How does a small protein hold on to a surface where charged and oily side chains lie close together? Covering a charge costs it its water, and the binder has to repay that cost while also fitting the nonpolar parts. Our target, a DUF5329 domain-containing protein from Pseudomonadota, posed this problem with a site that mixed arginines, lysines and histidines with serines and valines.

The target sequence was: MQLLHRFAITLSLFAVSLAAFAEPLPPAAKAEVTAVLNRLEASGCEFNRNDRWYSAAQARAHLQRKLDHVESKEAVKTAEGFIYLAASKSSVTGVAYQVRCSGRAPVPSAAWLLQQLDELRRAKPGA

We started from this 92-residue minibinder: PSLEELREFKEEFLKDFYELMSPFIPNKKEMDEKLEKILEEIDVEKEGFEDLSDLLEIIALMLEKYFGEEFFKKQEEEINEYLAKYRKIANQ

This is the structural model for those sequences.
Amino acid sequence: MQLLHRFAITLSLFAVSLAAFAEPLPPAAKAEVTAVLNRLEASGCEFNRNDRWYSAAQARAHLQRKLDHVESKEAVKTAEGFIYLAASKSSVTGVAYQVRCSGRAPVPSAAWLLQQLDELRRAKPGA
Amino acid sequence: PSLEELREFKEEFLKDFYELMSPFIPNKKEMDEKLEKILEEIDVEKEGFEDLSDLLEIIALMLEKYFGEEFFKKQEEEINEYLAKYRKIANQ
Repeated sequence: MQLLHRFAITLSLFAVSLAAFAEPLPPAAKAEVTAVLNRLEASGCEFNRNDRWYSAAQARAHLQRKLDHVESKEAVKTAEGFIYLAASKSSVTGVAYQVRCSGRAPVPSAAWLLQQLDELRRAKPGA
Repeated sequence: PSLEELREFKEEFLKDFYELMSPFIPNKKEMDEKLEKILEEIDVEKEGFEDLSDLLEIIALMLEKYFGEEFFKKQEEEINEYLAKYRKIANQ
């Protein structure tokens, strides 16, 4: 399963949208993603991709590269959209990303990151 | 992987992609221009990839960006076989 597979295909509509709306991630959404990545880096958790466990700093760098490239031509408009796109599974292997934190069973990385986003939003009244 | 391995992987992948797909692309100049942009936009020296699979994910993202879904629908079988080869290399 890979993003080049025929049925990863919302991209035909997306390609038309890119021709009309090739815009970067809005500043507010980028700020939220950056804040989530800061929490990830500080978490002390480990992150699995493709059956290997990486440090929080390595996971931050991995998602930062996707943020840097998706901004140039992807129609990702929200922090949730980015997390879903970039942190759910490998686009190459289809293997789901996971996170494990001290004393806890592994959970899907996208779910963990969305929880971090939700916590950030609850801590910021009027955001 | 070393910086040299990352450069070689990127360049070999895109060269193999060009050779595989050139019979199916009517406008060779447009293909050349798109691949040149992809080579320029992925700066392996600056980005510090820790895994060839991570680099392949970025290459695939850029290929989708510049060539679009329609192109890959037509060539799905060839692309999947080709990517499987590079997935194996990347997961060594």

Every structure and outcome here was predicted by a model, and none was tested experimentally. Each design was built on the running best, initially this starting sequence.

## Design 1: p.Glu69Tyr

Binder Glu69, in helix 4, had no steady contact with the target. Our model suggested that p.Glu69Tyr made little difference to recognition. The pose shifted, but tyrosine found no lasting partner either, and the mutation was dropped.

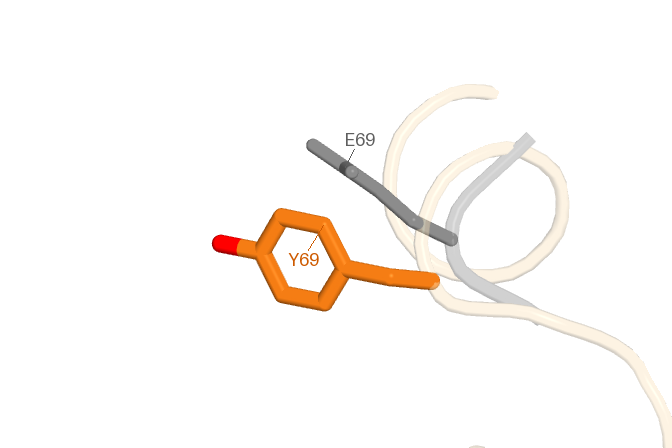
Binder p.Glu69Tyr, with the old binder laid onto the new pose, the old side chain gray and the new orange; target residues, otherwise blue, are too distant to appear. Each close-up shows one of several predicted models, with close polar atoms joined by dashes; the text counts only contacts that most of the models share.

## Design 2: p.Glu57Phe/p.Ala60Met

In helix 3, binder Glu57 hydrogen-bonded to target His62, Ser90 and Tyr97, formed a salt bridge with Lys66 and rested against Val92. Binder Ala60 had no steady partner. With both replaced, the predicted grip loosened. No reliable pose emerged; the lost glutamate was the likelier cause, though this pair could not establish that.

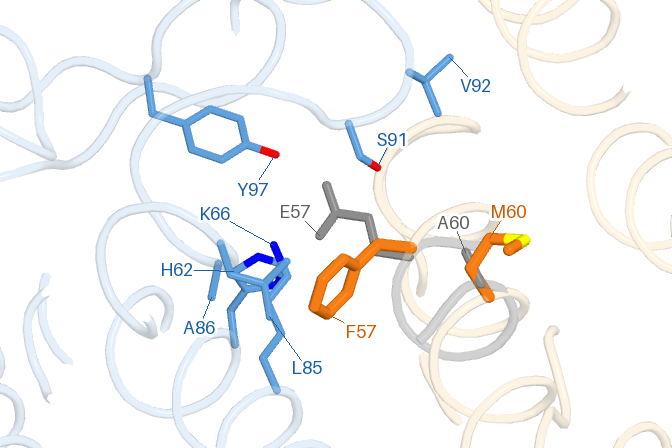
Binder p.Glu57Phe/p.Ala60Met with target His62, Lys66, Val92 and Tyr97.

## Design 3: p.Phe49Ile

Binder Phe49, in the loop before helix 3, lay against target Arg65. Note that p.Phe49Ile was expected to weaken the complex greatly. The binder could not be placed with confidence. Perhaps a flat ring supported the arginine, or the loop itself, in a way that branched isoleucine could not.

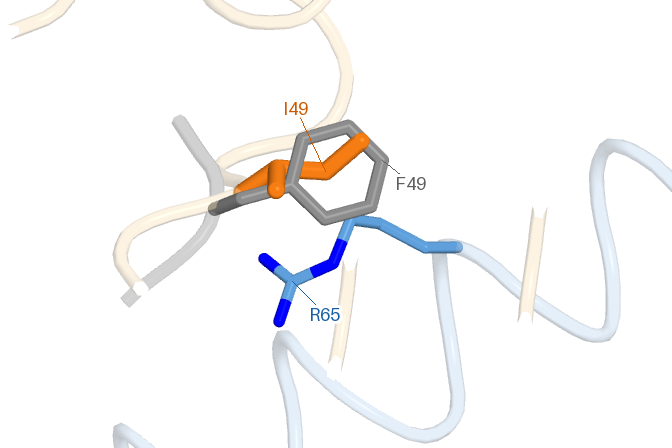
Binder p.Phe49Ile, laid onto the earlier pose, with target Arg65.

## Design 4: p.Asp54Tyr

Binder Asp54, in helix 3, formed salt bridges with target Arg49 and Arg65 and touched His62. The computed outcome of p.Asp54Tyr was a loss of engagement. The pose was uncertain, but a bulky neutral ring was presumably a poor substitute for an acid between arginines.

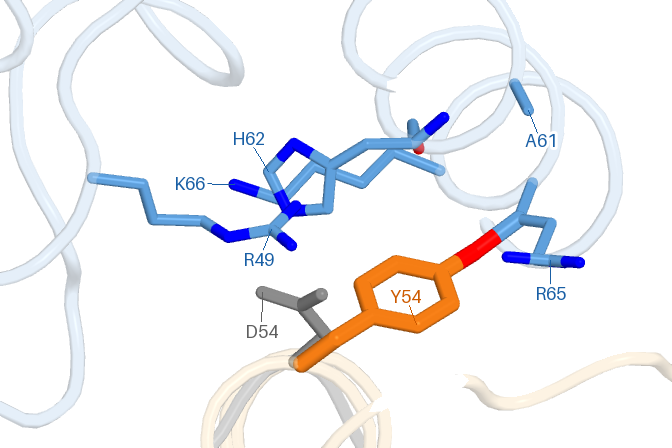
Binder p.Asp54Tyr with target Arg49, His62 and Arg65.

## Design 5: p.Asn91Asp

The change here was p.Asn91Asp in binder helix 4, where asparagine grazed target Thr93. The modelled hold was neither appreciably tighter nor looser. In a shifted pose, aspartate brushed target Arg52 and binder Leu61 met target His69, apparently to no net benefit.

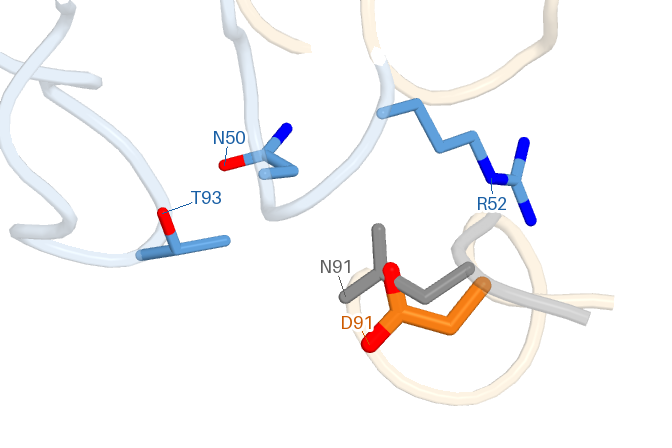
Binder p.Asn91Asp with target Asn50, Arg52 and Thr93.

## Design 6: p.Glu57Trp

Tryptophan replaced the binder glutamate that linked target His62, Lys66, Ser90 and Tyr97. Our model suggested that this hindered recognition. It offered no dependable pose, but the large ring probably could not reproduce the carboxylate's polar bonds.

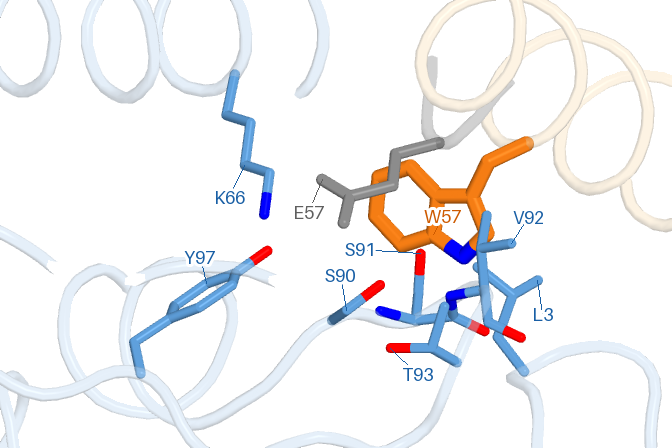
Binder p.Glu57Trp, laid onto the earlier pose, with target Lys66, Ser90 and Tyr97.

## Design 7: p.Glu57Gln

At the same polar cluster, the binder was altered by p.Glu57Gln, which kept the shape and removed the charge. Its predicted grip loosened sharply, and no trustworthy pose remained. Size alone therefore seemed insufficient: the site likely needed the charge, or both oxygens as hydrogen-bond acceptors.

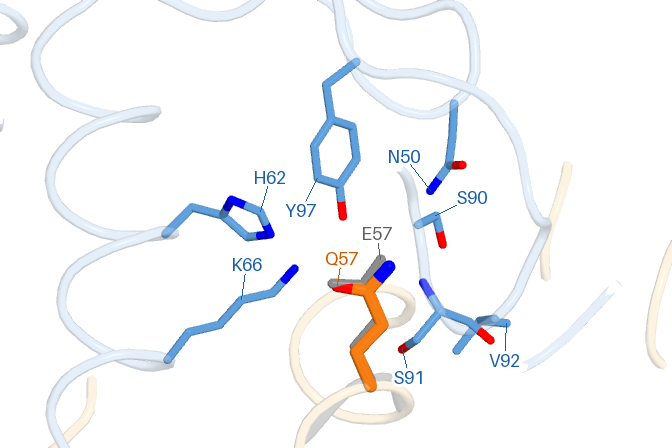
Binder p.Glu57Gln, laid onto the earlier pose, with target His62, Lys66, Ser90 and Tyr97.

## Design 8: p.Ile42Ser/p.Asp54Thr

Binder Ile42 sat in a loop without steady target contact, while binder Asp54 paired with target Arg49 and Arg65. Together, these mutations were expected to weaken the complex severely. The binding geometry was unresolved. Lost salt bridges were a plausible cause, but serine might also have unsettled the loop.

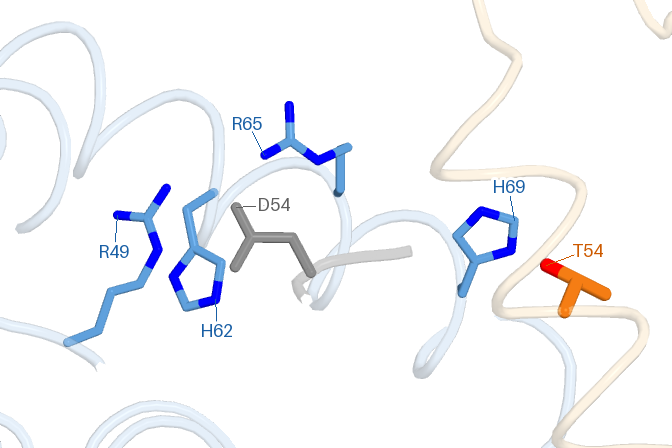
Binder p.Asp54Thr, laid onto the earlier pose, with target Arg49, His62 and Arg65.

## Design 9: p.Glu57Phe

Phenylalanine, this time on its own, replaced binder Glu57, the partner of target His62, Lys66, Ser90 and Tyr97. The predicted outcome for engagement was a large loss, again without a credible pose. This mutation thus needed no help from p.Ala60Met to do harm, probably because it removed the polar bonds.

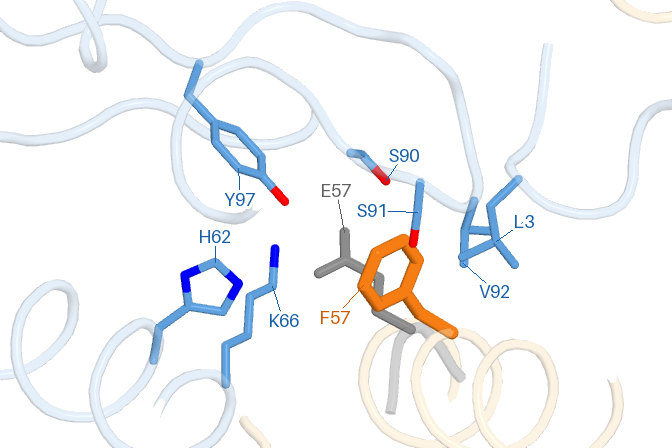
Binder p.Glu57Phe, laid onto the earlier pose, with target His62, Lys66, Ser90 and Tyr97.

## Design 10: p.Lys65Leu

Still on the starting sequence, the change was p.Lys65Leu in helix 3, where the binder's lysine only skimmed target Ser72. The modelled hold became far tighter, and this design became the running best.

The binder took a different pose, with leucine lightly touching target Val70, Lys73, Ala75 and Leu85. A nonpolar side chain plausibly suited this mostly oily patch better than a positive charge beside the target's lysine. Such faint contacts hardly explained the whole gain, so the new pose may have contributed.

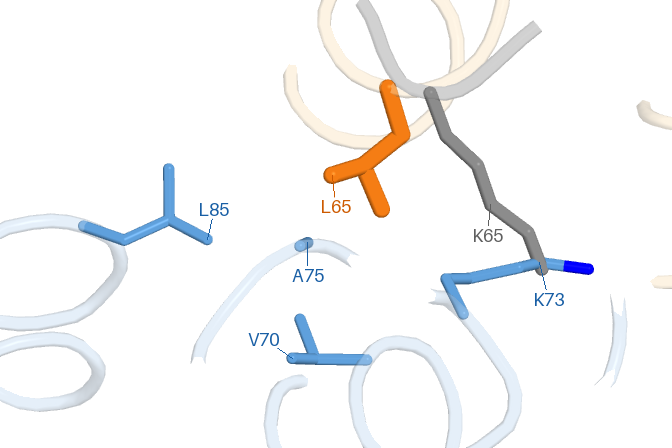
Binder p.Lys65Leu, with the old binder laid onto the new pose, near target Val70, Lys73, Ala75 and Leu85.

## Design 11: p.Glu57Ile

Binder Glu57 now hydrogen-bonded to target Asn50, Ser90, Tyr97 and the backbone of Ser91, and lay against Arg49, His62 and Val92. Our model suggested that p.Glu57Ile strongly hindered recognition.

Isoleucine kept only the contact with target His62. The pose shifted, and binder Glu50, Asp54 and Ala60 lost their links to target Gln58, Arg65 and Ser91, respectively. The glutamate's hydrogen bonds seemed to keep the wider interface aligned.

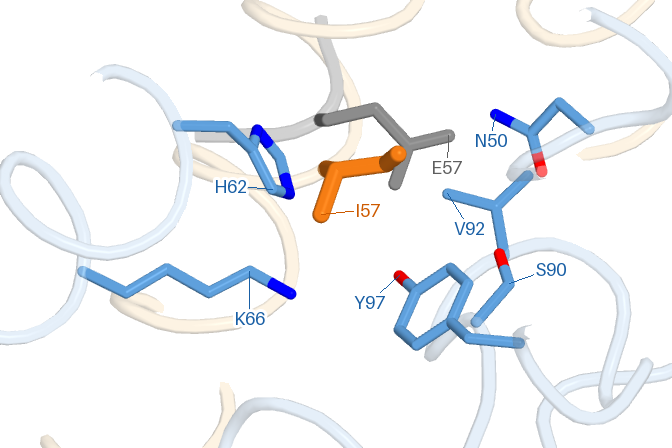
Binder p.Glu57Ile, with the old binder laid onto the new pose, near target Asn50, His62, Ser90 and Tyr97.

## Design 12: p.Glu36Val/p.Glu47Trp

Binder Glu36, in helix 2, had no regular target partner. Binder Glu47, in the loop, nestled against target Arg65 and His69, making a backbone hydrogen bond with the first and another hydrogen bond with the second. With both mutations, the predicted grip was much looser.

Valine stayed unengaged, and tryptophan merely grazed Arg65 and His69. In the shifted pose, binder Asp54 gained a salt bridge to target Arg49, but binder Glu57 left that arginine and binder Glu41 lost its bridge to target Lys73. The contacts pointed toward position 47, although neither mutation was tried alone.

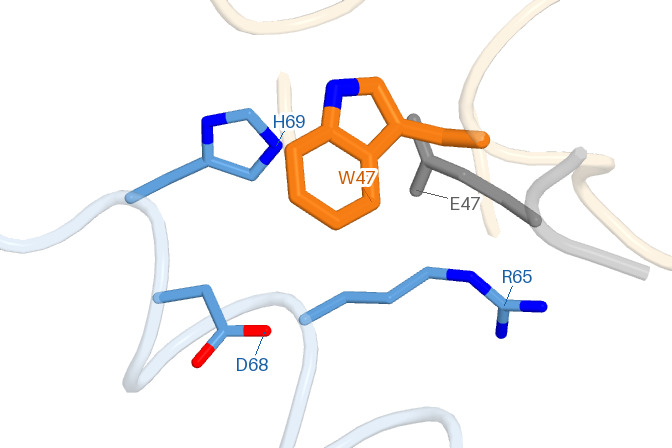
Binder p.Glu47Trp with target Arg65, Asp68 and His69.

## Design 13: p.Asp54Glu/p.Glu64Ser

In helix 3, binder Asp54 now hydrogen-bonded to target His62 and paired with Arg65, while binder Glu64 brushed target Leu85 and Ser91. These mutations were expected to leave the complex about as strong as before, and were not kept.

Glutamate preserved both of aspartate's bonds, suggesting that charge mattered more than length here. Serine made no steady contact. Elsewhere, binder Leu65 settled against target Leu85, while binder Asp51 lost its hydrogen bond to target Tyr54.

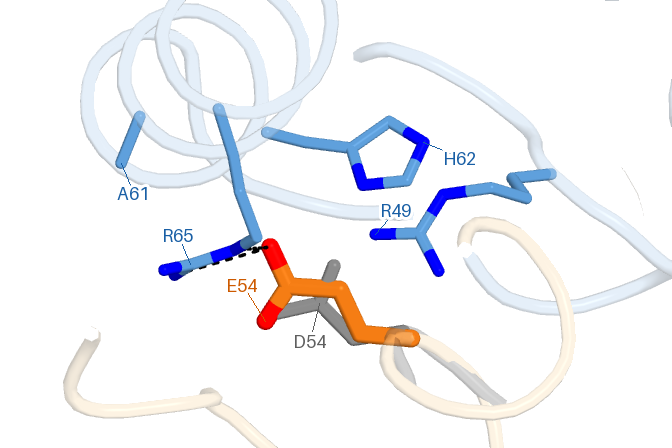
Binder p.Asp54Glu with target Arg49, His62 and Arg65.

## Design 14: p.Leu20Lys

Binder Leu20, in helix 1, made no sustained contact with the target. The computed outcome of p.Leu20Lys was improved engagement, and it joined p.Lys65Leu in the running best. Lysine had no steady partner either, so the contacts did not explain the gain.

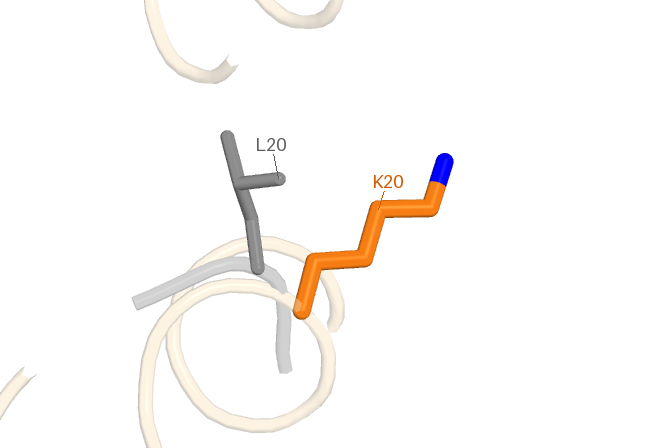
Binder p.Leu20Lys, with no target residue near enough to draw.

## Design 15: p.Ile58Glu

The change was p.Ile58Glu in helix 3, where the binder's isoleucine fitted against target Arg65, Lys66 and His69. The predicted hold was far looser.

Yet glutamate formed a salt bridge with Arg65 and a hydrogen bond with His69, and binder Asp54 gained a bridge to target Arg49. Packing suffered instead: binder positions 58, 47 and 61 no longer rested on target Lys66, His69 and Leu85, respectively. The new bonds probably could not repay that loss and the cost of stripping water from a charge.

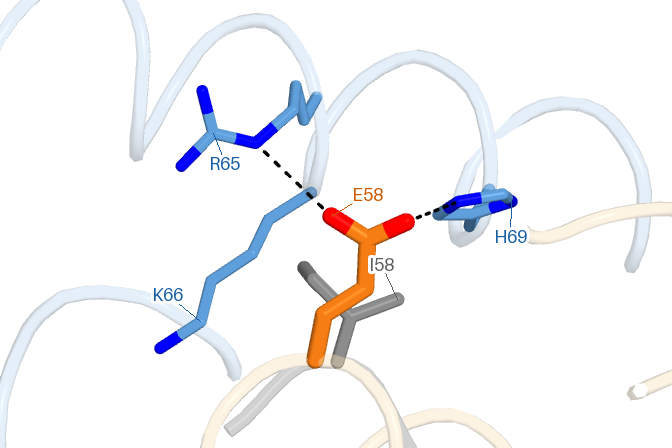
Binder p.Ile58Glu with target Arg65, Lys66 and His69.

## Design 16: p.Tyr82Leu/p.Arg87Leu

In helix 4, binder Tyr82 had no steady target contact, while binder Arg87 leaned on target Val92 and Thr93 and formed a salt bridge with target Asp51. Our model suggested that the two mutations enhanced recognition, and both were kept.

Leu87 retained only the Val92 contact, and Leu82 made no lasting one. Leucine may have suited that valine better, but neither mutation could be credited separately.

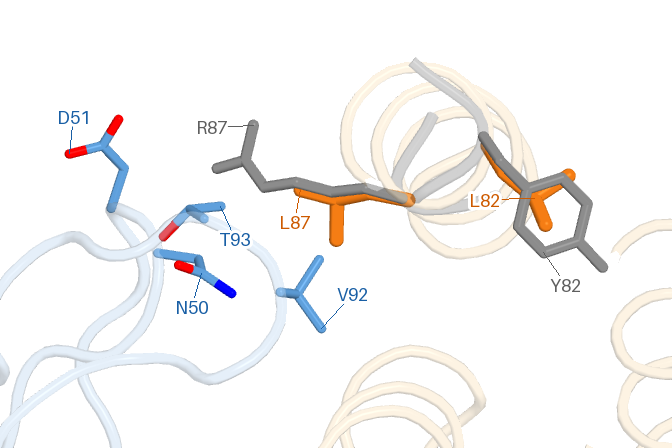
Binder p.Tyr82Leu/p.Arg87Leu with target Asn50, Asp51, Val92 and Thr93.

## What the predictions favored

The best design overall carried p.Leu20Lys/p.Lys65Leu/p.Tyr82Leu/p.Arg87Leu. It was predicted to bind far better than the start, with a confidently modelled interface.

Its sequence was: PSLEELREFKEEFLKDFYEKMSPFIPNKKEMDEKLEKILEEIDVEKEGFEDLSDLLEIIALMLELYFGEEFFKKQEEEINELLAKYLKIANQ

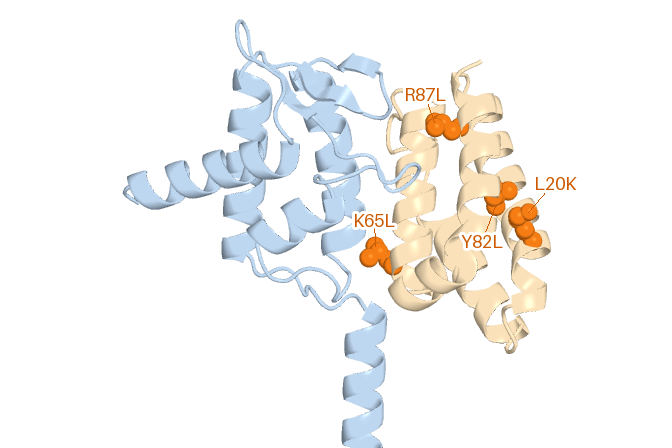
The whole final complex, target pale blue and binder pale orange, with side chains that differ from the start as orange spheres.

The predictions placed most of the interface on binder helix 3 and the loop before it. They favored glutamate at binder position 57, bonded to target Asn50, Ser90, Ser91 and Tyr97; every replacement tried did worse. Binder position 54 appeared to need an acid, of either length, facing target His62 and Arg65. Around target Arg65 and His69, the model preferred the binder's aromatic Phe49, nonpolar Ile58 and, less certainly, Glu47.

Toward the edges, it favored leucine at binder position 65, near target Val70 and Leu85, and the leucine pair at binder positions 82 and 87, the latter against target Val92. Binder Lys20 helped for reasons that remained unclear.

The predictions argued against trading the central acids for neutral or bulky side chains, and against putting an acid at binder position 58 merely because its target neighbors were basic. They favored carboxylates where a polar network received them, with nonpolar packing preserved alongside.